# Substitutions in a minibinder against a DUF3791 domain-containing protein

The target is a DUF3791 domain-containing protein from Coriobacteriia.

Target sequence: MTERTAREIDFSVFLIHRVAESWRKTPSETFRLLDDANIVSEYIVPFYDVLHTLGEERLVNDITELAKKRGVTL

Starting binder sequence: MKLSKLELYIIRIFLGIVFHPEDEDEYISEEDYEKLKKVFEALKDGEDVDEIYEKVKDIKIGKKGRKKLEKLLKEIKKNQ

In silico complex, binder last:
């Protein structure tokens, strides 16, 4: 359980950096956009068990499409 | 779901501290990142908030990150 929390944090940090690279934005701006759209709290963090088994490219694409659906301008 | 809700809250606050949305002058060092992870594991394990404060006093996380951390500690202490 303790190691799981550390893995969830590391995975979430990794994923946000990959999204930032794809969006050509800073990690901080990317986090703000994802957090304001509730993607951090409703998708990235709660679905760790599934998401960490998926490919990075698929994850970034899925997050990007969800962000667009929720009104994030890219 | 109570454990899930607490875990969600803790991780979200951690990420907000790491990514300092409004304070980008200093990204967290690898050393401070590892210290912060240990602090949040201790919080999850129910360690006394006063003891945790000593562990976090030297972590460099910016003004906004410090404020978020202090708010979290106050909330957890109220529930001890």
């Amino acid at each position: 359980m303790t190691e799981r929390t550390a893995r969830e944090i590391d995975f979430s940090v990794f994923l946000i950096h990959r999204v930032a690279e794809s969006w050509r934005k800073t990690p901080s701006e990317t986090f703000r956009l994802l957090d304001d759209a509730n993607i951090v709290s409703e998708y990235i963090v709660p679905f760790y068990d599934v998401l960490h088994t998926l490919g990075e490219e698929r994850l970034v694409n899925d997050i990007t499409e969800l962000a667009k659906k929720r009104g994030v301008t890219l | 779901m109570k454990l899930s809700k607490l875990e969600l809250y803790i991780i979200r606050i951690f990420l907000g501290i790491v990514f300092h949305p409004e304070d980008e002058d200093e990204y967290i060092s690898e050393e401070d990142y590892e210290k912060l992870k240990k602090v949040f594991e201790a919080l999850k394990d129910g360690e006394d908030v006063d003891e945790i404060y000593e562990k976090v006093k030297d972590i460099k996380i910016g003004k906004k990150g410090r404020k978020k951390l202090e708010k979290l500690l106050k909330e957890i202490k109220k529930n001890q």

Every structure and outcome described here is a computed prediction, and none comes from an experiment.

## H20→D

The H20→D variant should bind the target about as well as the starting design. Binder H20 lies in a loop and only grazes target S28, and aspartate does the same, which suggests that either polar side chain is tolerated here. The starting design remains the template, meaning the best design so far, on which each new variant is built.

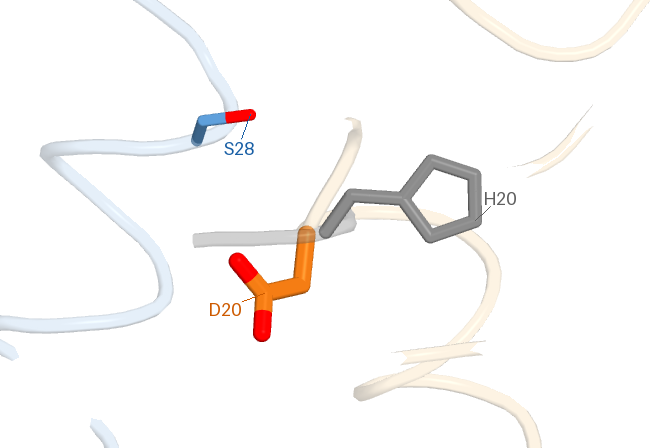
H20→D beside target S28, with the old side chain in gray, the new one in orange and the target in blue. The close-ups each come from a single predicted structure, whose polar contacts are dashed; the discussion ignores those that don't recur across predictions.

## F14→Y

Taken alone, the F14→Y variant may well bind far less tightly than the template. Binder F14, in helix 1, rests against target I9. With tyrosine, the binder cannot be placed reliably on the target, so no new contacts can be described. Possibly the added hydroxyl is hard to accommodate at a nonpolar contact. F14 stays.

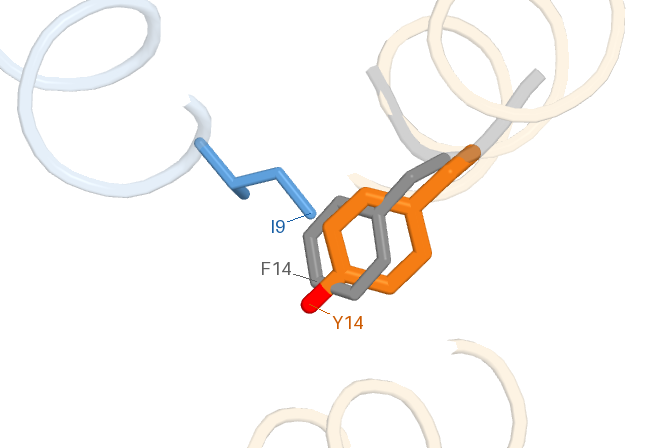
F14→Y beside target I9.

## L15→V

For L15→V, the predicted effect on binding is unfavorable. Binder L15, in helix 1, touches target S12 and F31, whereas valine keeps only F31. Valine is still hydrophobic, but it is shorter and branches closer to the backbone, so it probably fits this surface less well. The template keeps leucine.

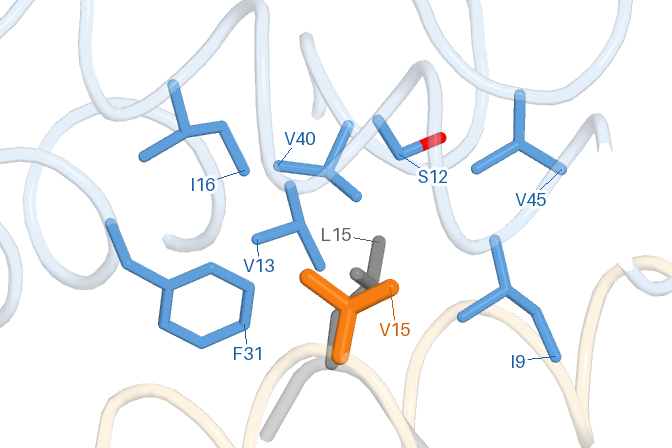
L15→V among target I9, S12, V13, I16, F31, V40 and V45.

## Y33→K

Y33→K is expected to weaken the complex. From helix 2, binder Y33 lies against target I9 and V13 and hydrogen-bonds to target D10. Lysine could in principle pair with that aspartate, yet it makes no lasting contact, and binder Y27 and K44 also lose some packing. A flexible charged chain seems a poor replacement for the ring and its hydroxyl, and Y33 is retained.

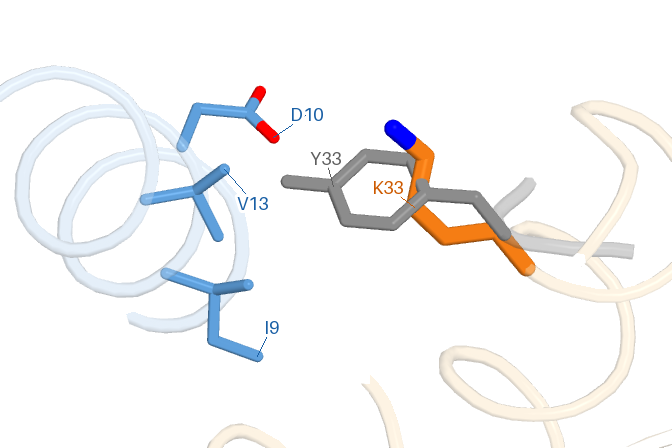
Y33→K near target I9, D10 and V13.

## G16→K

When introduced into this binder, G16→K improves predicted binding. Glycine in helix 1 hardly reaches target F31, while lysine lies against it, plausibly because its long hydrocarbon stem can cover part of the ring. Elsewhere, binder L3 gains contact with target E8, although some contacts disappear, including a backbone hydrogen bond from binder F19 to target S28. This variant becomes the template.

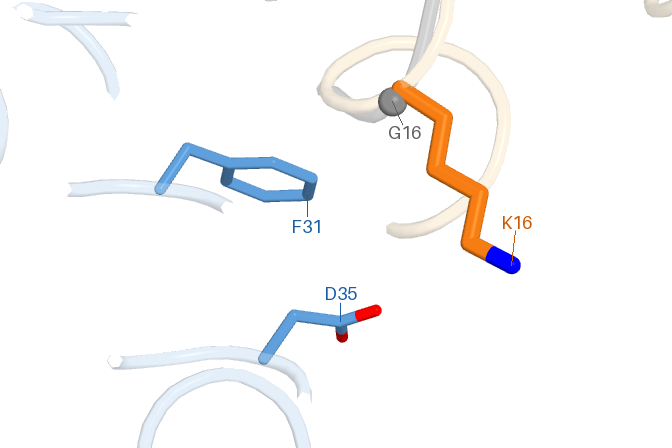
G16→K near target F31 and D35.

## F19→L

If the binder is given F19→L, it is predicted to bind much worse. Binder F19, in helix 1, spans target V13, I16, H17, P27 and F31. Of these, leucine keeps only I16 and F31, and a backbone hydrogen bond to target S28 does not appear to compensate. This broad, largely nonpolar patch seems to need the larger aromatic side chain, so F19 stays.

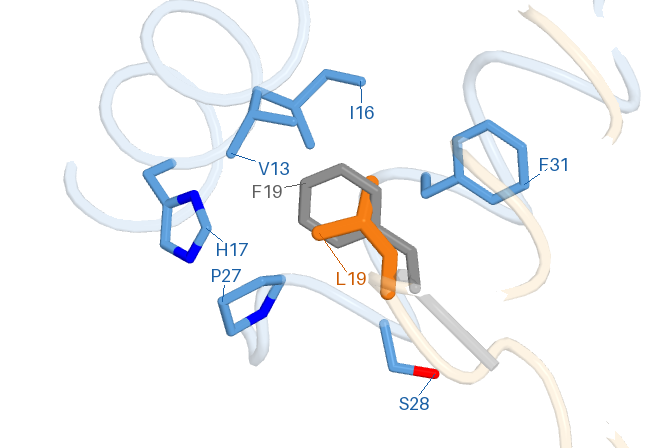
F19→L among target V13, I16, H17, P27, S28 and F31.

## Y33→V

The Y33→V variant should bind less tightly than the template. Valine has no persistent contact with the target, giving up tyrosine's packing against target I9 and V13 and its hydrogen bond to D10. Binder K37 also loses packing against target D10. Hydrophobic character without tyrosine's reach appears insufficient, and the substitution is set aside.

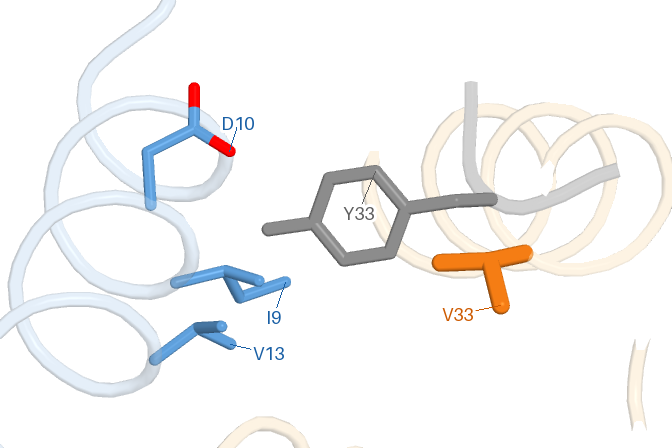
Y33→V near target I9, D10 and V13.

## D23→N

On its own, D23→N may well tighten binding in the model. Binder D23, in the loop, only brushes target T26 and S28, and asparagine holds no stable contact. The gains lie elsewhere: binder P21 meets target S28, binder E24 hydrogen-bonds to that serine, and binder E7 hydrogen-bonds to target T5, although binder Y33 loses target I9. Removing a charge from this acidic loop may let it settle differently. The variant, which also carries K16, becomes the template.

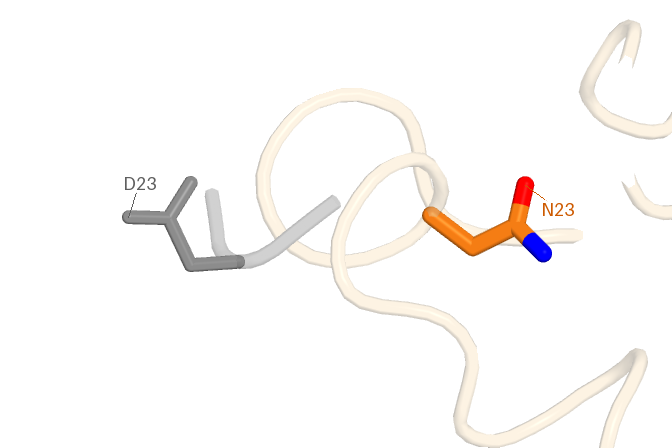
D23→N with the old binder laid onto the new pose, where no target residue is close enough to be drawn.

## K16→N

Turning to K16→N, the computed verdict on binding is unfavorable. Both side chains touch target F31, so the direct contacts do not explain the difference. Binder E24 loses packing against target T26, while binder K44 gains a hydrogen bond to target T5. A short polar amide may cover an aromatic ring less well than lysine's stem does. K16 is kept.

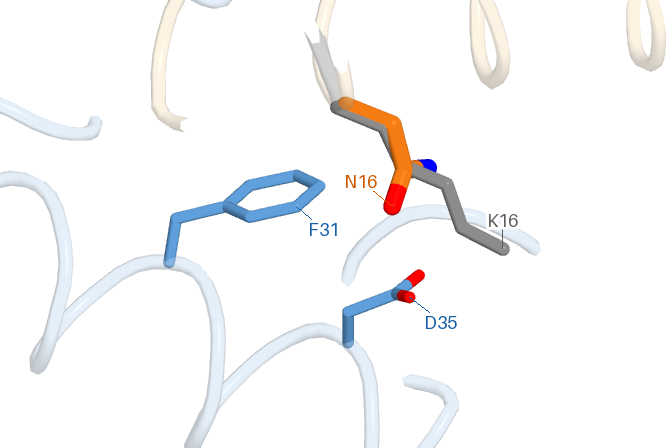
K16→N near target F31 and D35.

## H20→V

H20→V is expected to weaken the complex greatly. Histidine only skims target S28, whereas valine makes a nonpolar contact with target F31. However, binder E24 loses its hydrogen bond and packing with target T26, and binder E7 loses its hydrogen bond to target T5. Valine may draw the loop into a poorer arrangement, so that the added contact costs more than it returns. The template is unchanged.

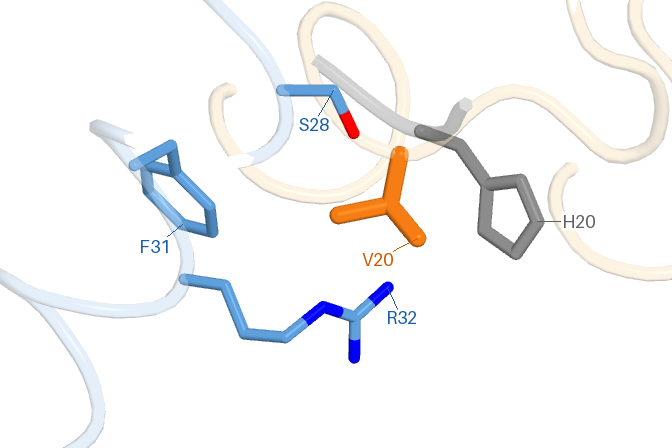
H20→V near target S28, F31 and R32.

## L15→I

Placed in this binder, L15→I severely impairs modelled binding. Isoleucine touches target S12 and F31 just as leucine does, so these contacts alone do not account for the result. Binder V18 and Y33 gain packing, while binder L3 loses target V45 and binder E7 loses its hydrogen bond to target T5. The differently branched isomer may shift how helix 1 sits on the target. L15 remains.

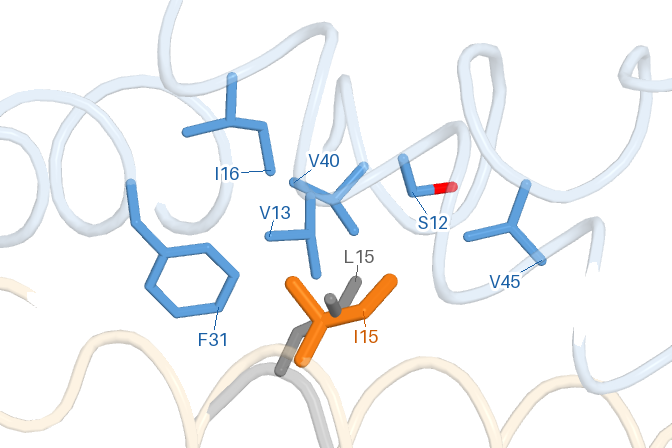
L15→I among target S12, V13, I16, F31, V40 and V45.

## E41→D

Given E41→D, the binder is predicted to bind worse. In the template, binder E41 in helix 2 lies against target E3 and T5 and hydrogen-bonds to the backbone of target T5 and A6. Aspartate makes only glancing contact with target M1 and T2, although binder K44 gains a hydrogen bond to target T5. Since the charge is the same, the lost contacts are the likely cause. The substitution is not carried forward.

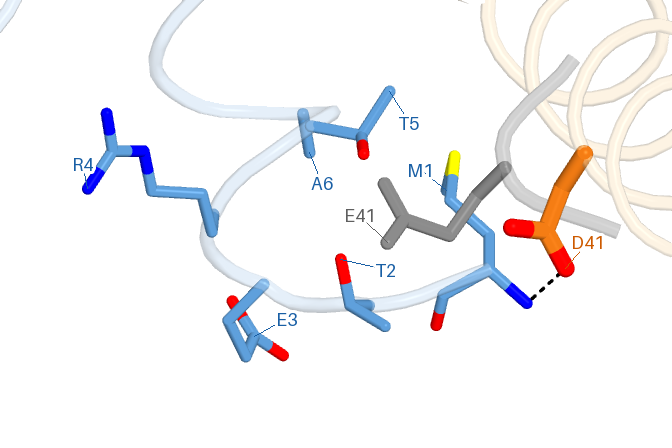
E41→D near target M1, T2, E3, R4, T5 and A6.

## Y33→A

The Y33→A variant should bind far less tightly than the template. Binder Y33 here hydrogen-bonds to target D10 and touches target V13, and alanine does neither. The losses extend to the hydrogen bond from binder E7 to target T5 and the contact of binder P21 with target S28, suggesting that tyrosine helps position the whole binder. Y33 stays.

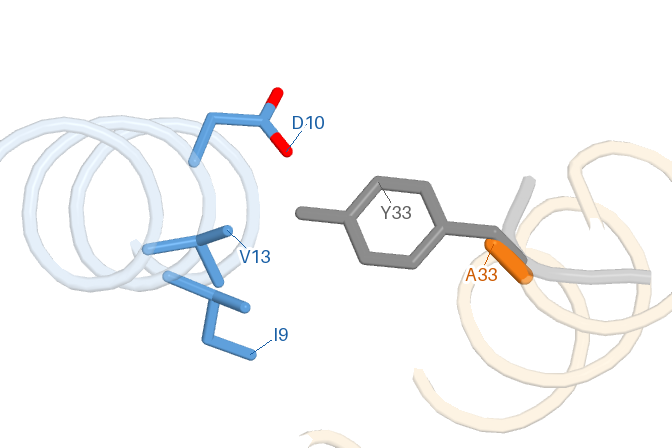
Y33→A near target I9, D10 and V13.

## F19→Q

Taken alone, the F19→Q variant may well bind much more weakly than the template. Phenylalanine covers target V13, I16, H17, P27 and F31, but with glutamine no trustworthy arrangement of the complex emerges. A flexible polar side chain presumably cannot anchor the binder on this mostly hydrophobic patch. The template keeps F19.

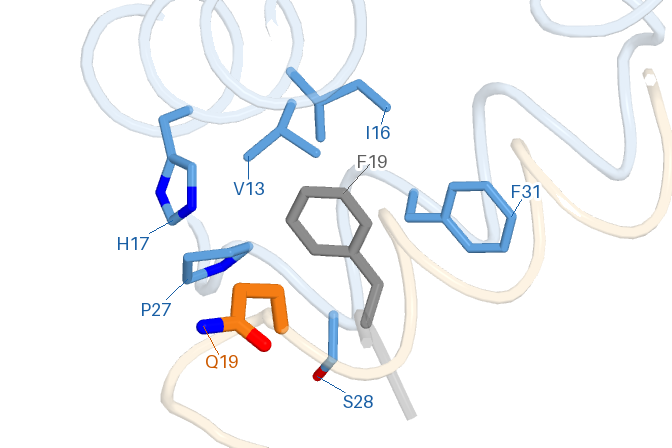
F19→Q laid onto the template's pose, with target V13, I16, H17, P27, S28 and F31.

## L15→E

For L15→E, the predicted effect on binding is strongly unfavorable. Leucine's contacts with target S12 and F31 vanish, glutamate finds no consistent partner, and the binder adopts a different pose. Burying a carboxylate beside nonpolar groups is costly, which may explain the rearrangement. The substitution is discarded.

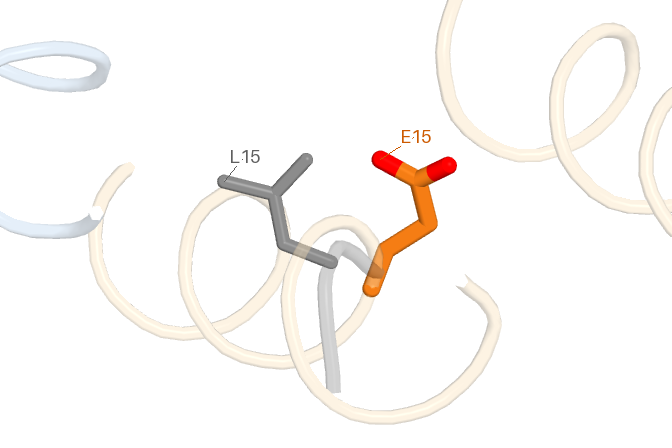
L15→E with the old binder laid onto the new pose, where no target residue is close enough to be drawn.

## E41→V

E41→V is expected to strengthen the complex. Valine gives up glutamate's contact with target E3 and its hydrogen bonds to the target backbone, and instead nestles against target T2, T5 and A6. Compact nonpolar packing seems to suit this site better than either acidic side chain, and removing a negative charge near target E3 may also help. This variant becomes the template, with K16 and N23 retained.

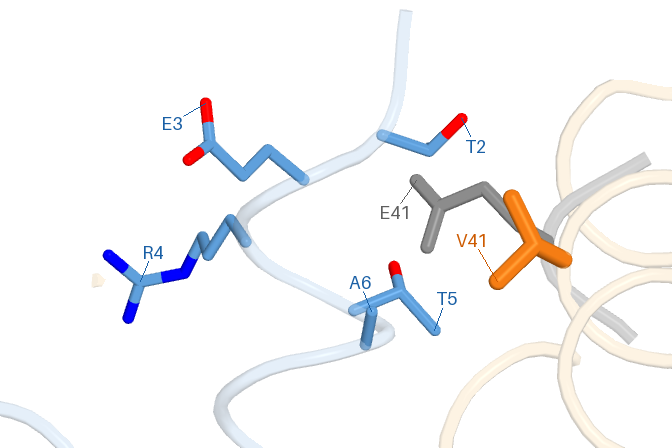
E41→V near target T2, E3, R4, T5 and A6.

## R12→H

When introduced into this binder, R12→H has essentially no effect on predicted binding. Binder R12, in helix 1, forms a salt bridge with target D35, whereas histidine touches and hydrogen-bonds to the same residue. Binder M1 also gains a backbone hydrogen bond to target D49, and binder L8 gains contact with target P46. These interactions may offset the lost ion pair. The template keeps R12.

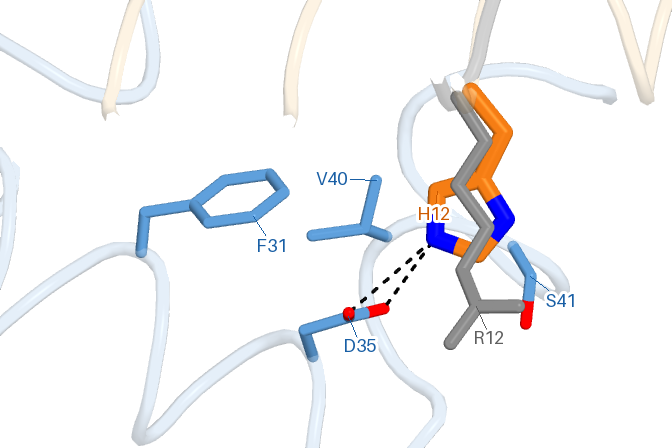
R12→H near target F31, D35, V40 and S41.

## L15→A

If the binder is given L15→A, it is predicted to bind worse. Like valine at this position, alanine keeps target F31 but loses target S12, probably leaving space unfilled. Binder F19 gains a backbone hydrogen bond to target S28, while binder P21 loses contact with that serine. Leucine is retained.

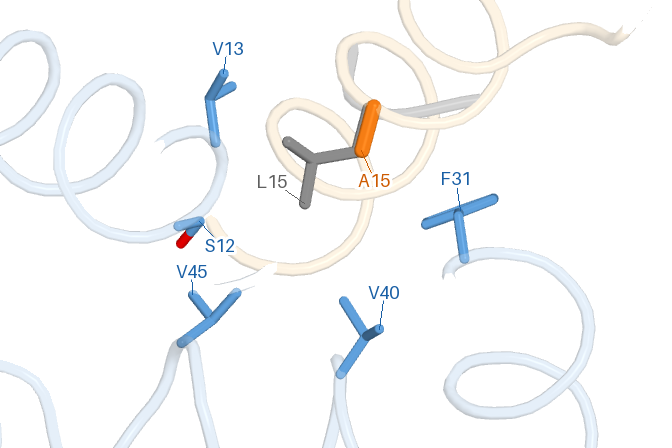
L15→A among target S12, V13, F31, V40 and V45.

## G16→K, D23→N and E41→V together

The best design carries these three substitutions. It is predicted to bind far better than the starting design, and its interface is modelled with confidence.

Final binder sequence: MKLSKLELYIIRIFLKIVFHPENEDEYISEEDYEKLKKVFVALKDGEDVDEIYEKVKDIKIGKKGRKKLEKLLKEIKKNQ

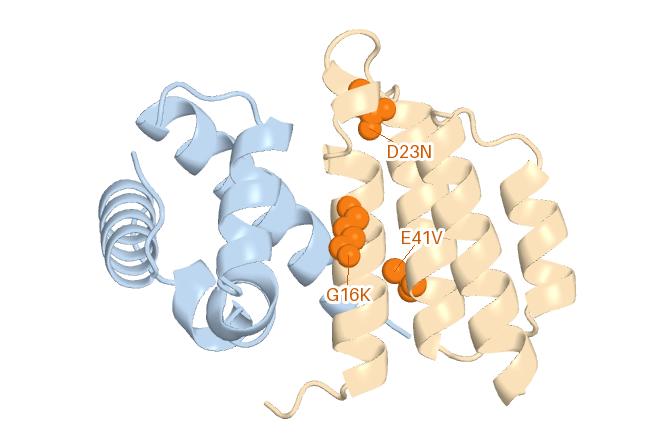
The final complex, with the target in pale blue, the binder in pale orange and the side chains from G16→K, D23→N and E41→V as orange spheres.

## What this target wants from a binder

The predictions favor a closely fitted hydrophobic face on helix 1. Binder F19 supplies an aromatic ring for target V13, I16, H17, P27 and F31, binder F14 meets target I9, and binder L15 fits target S12 and F31. Binder L8 and I11 extend this face to target V45, though neither is varied here. Alongside it, lysine is preferred at binder position 16 against target F31, and either arginine or histidine at position 12 can engage target D35.

On helix 2, the predictions favor tyrosine at position 33, reaching target D10 and V13, next to the salt bridge from binder K37 to target D10. At position 41 they favor a compact nonpolar valine against target T2, T5 and A6. In the binder's loop, they favor neutral asparagine at position 23 and accept histidine or aspartate at position 20.

The changes to avoid in the binder, according to these predictions, are a hydroxyl on F14, a smaller or polar replacement for F19, loss of the Y33 ring, valine at position 20 and aspartate at position 41. Position 15 disfavors smaller, acidic and differently branched side chains, so even a conservative substitution there should not be assumed harmless.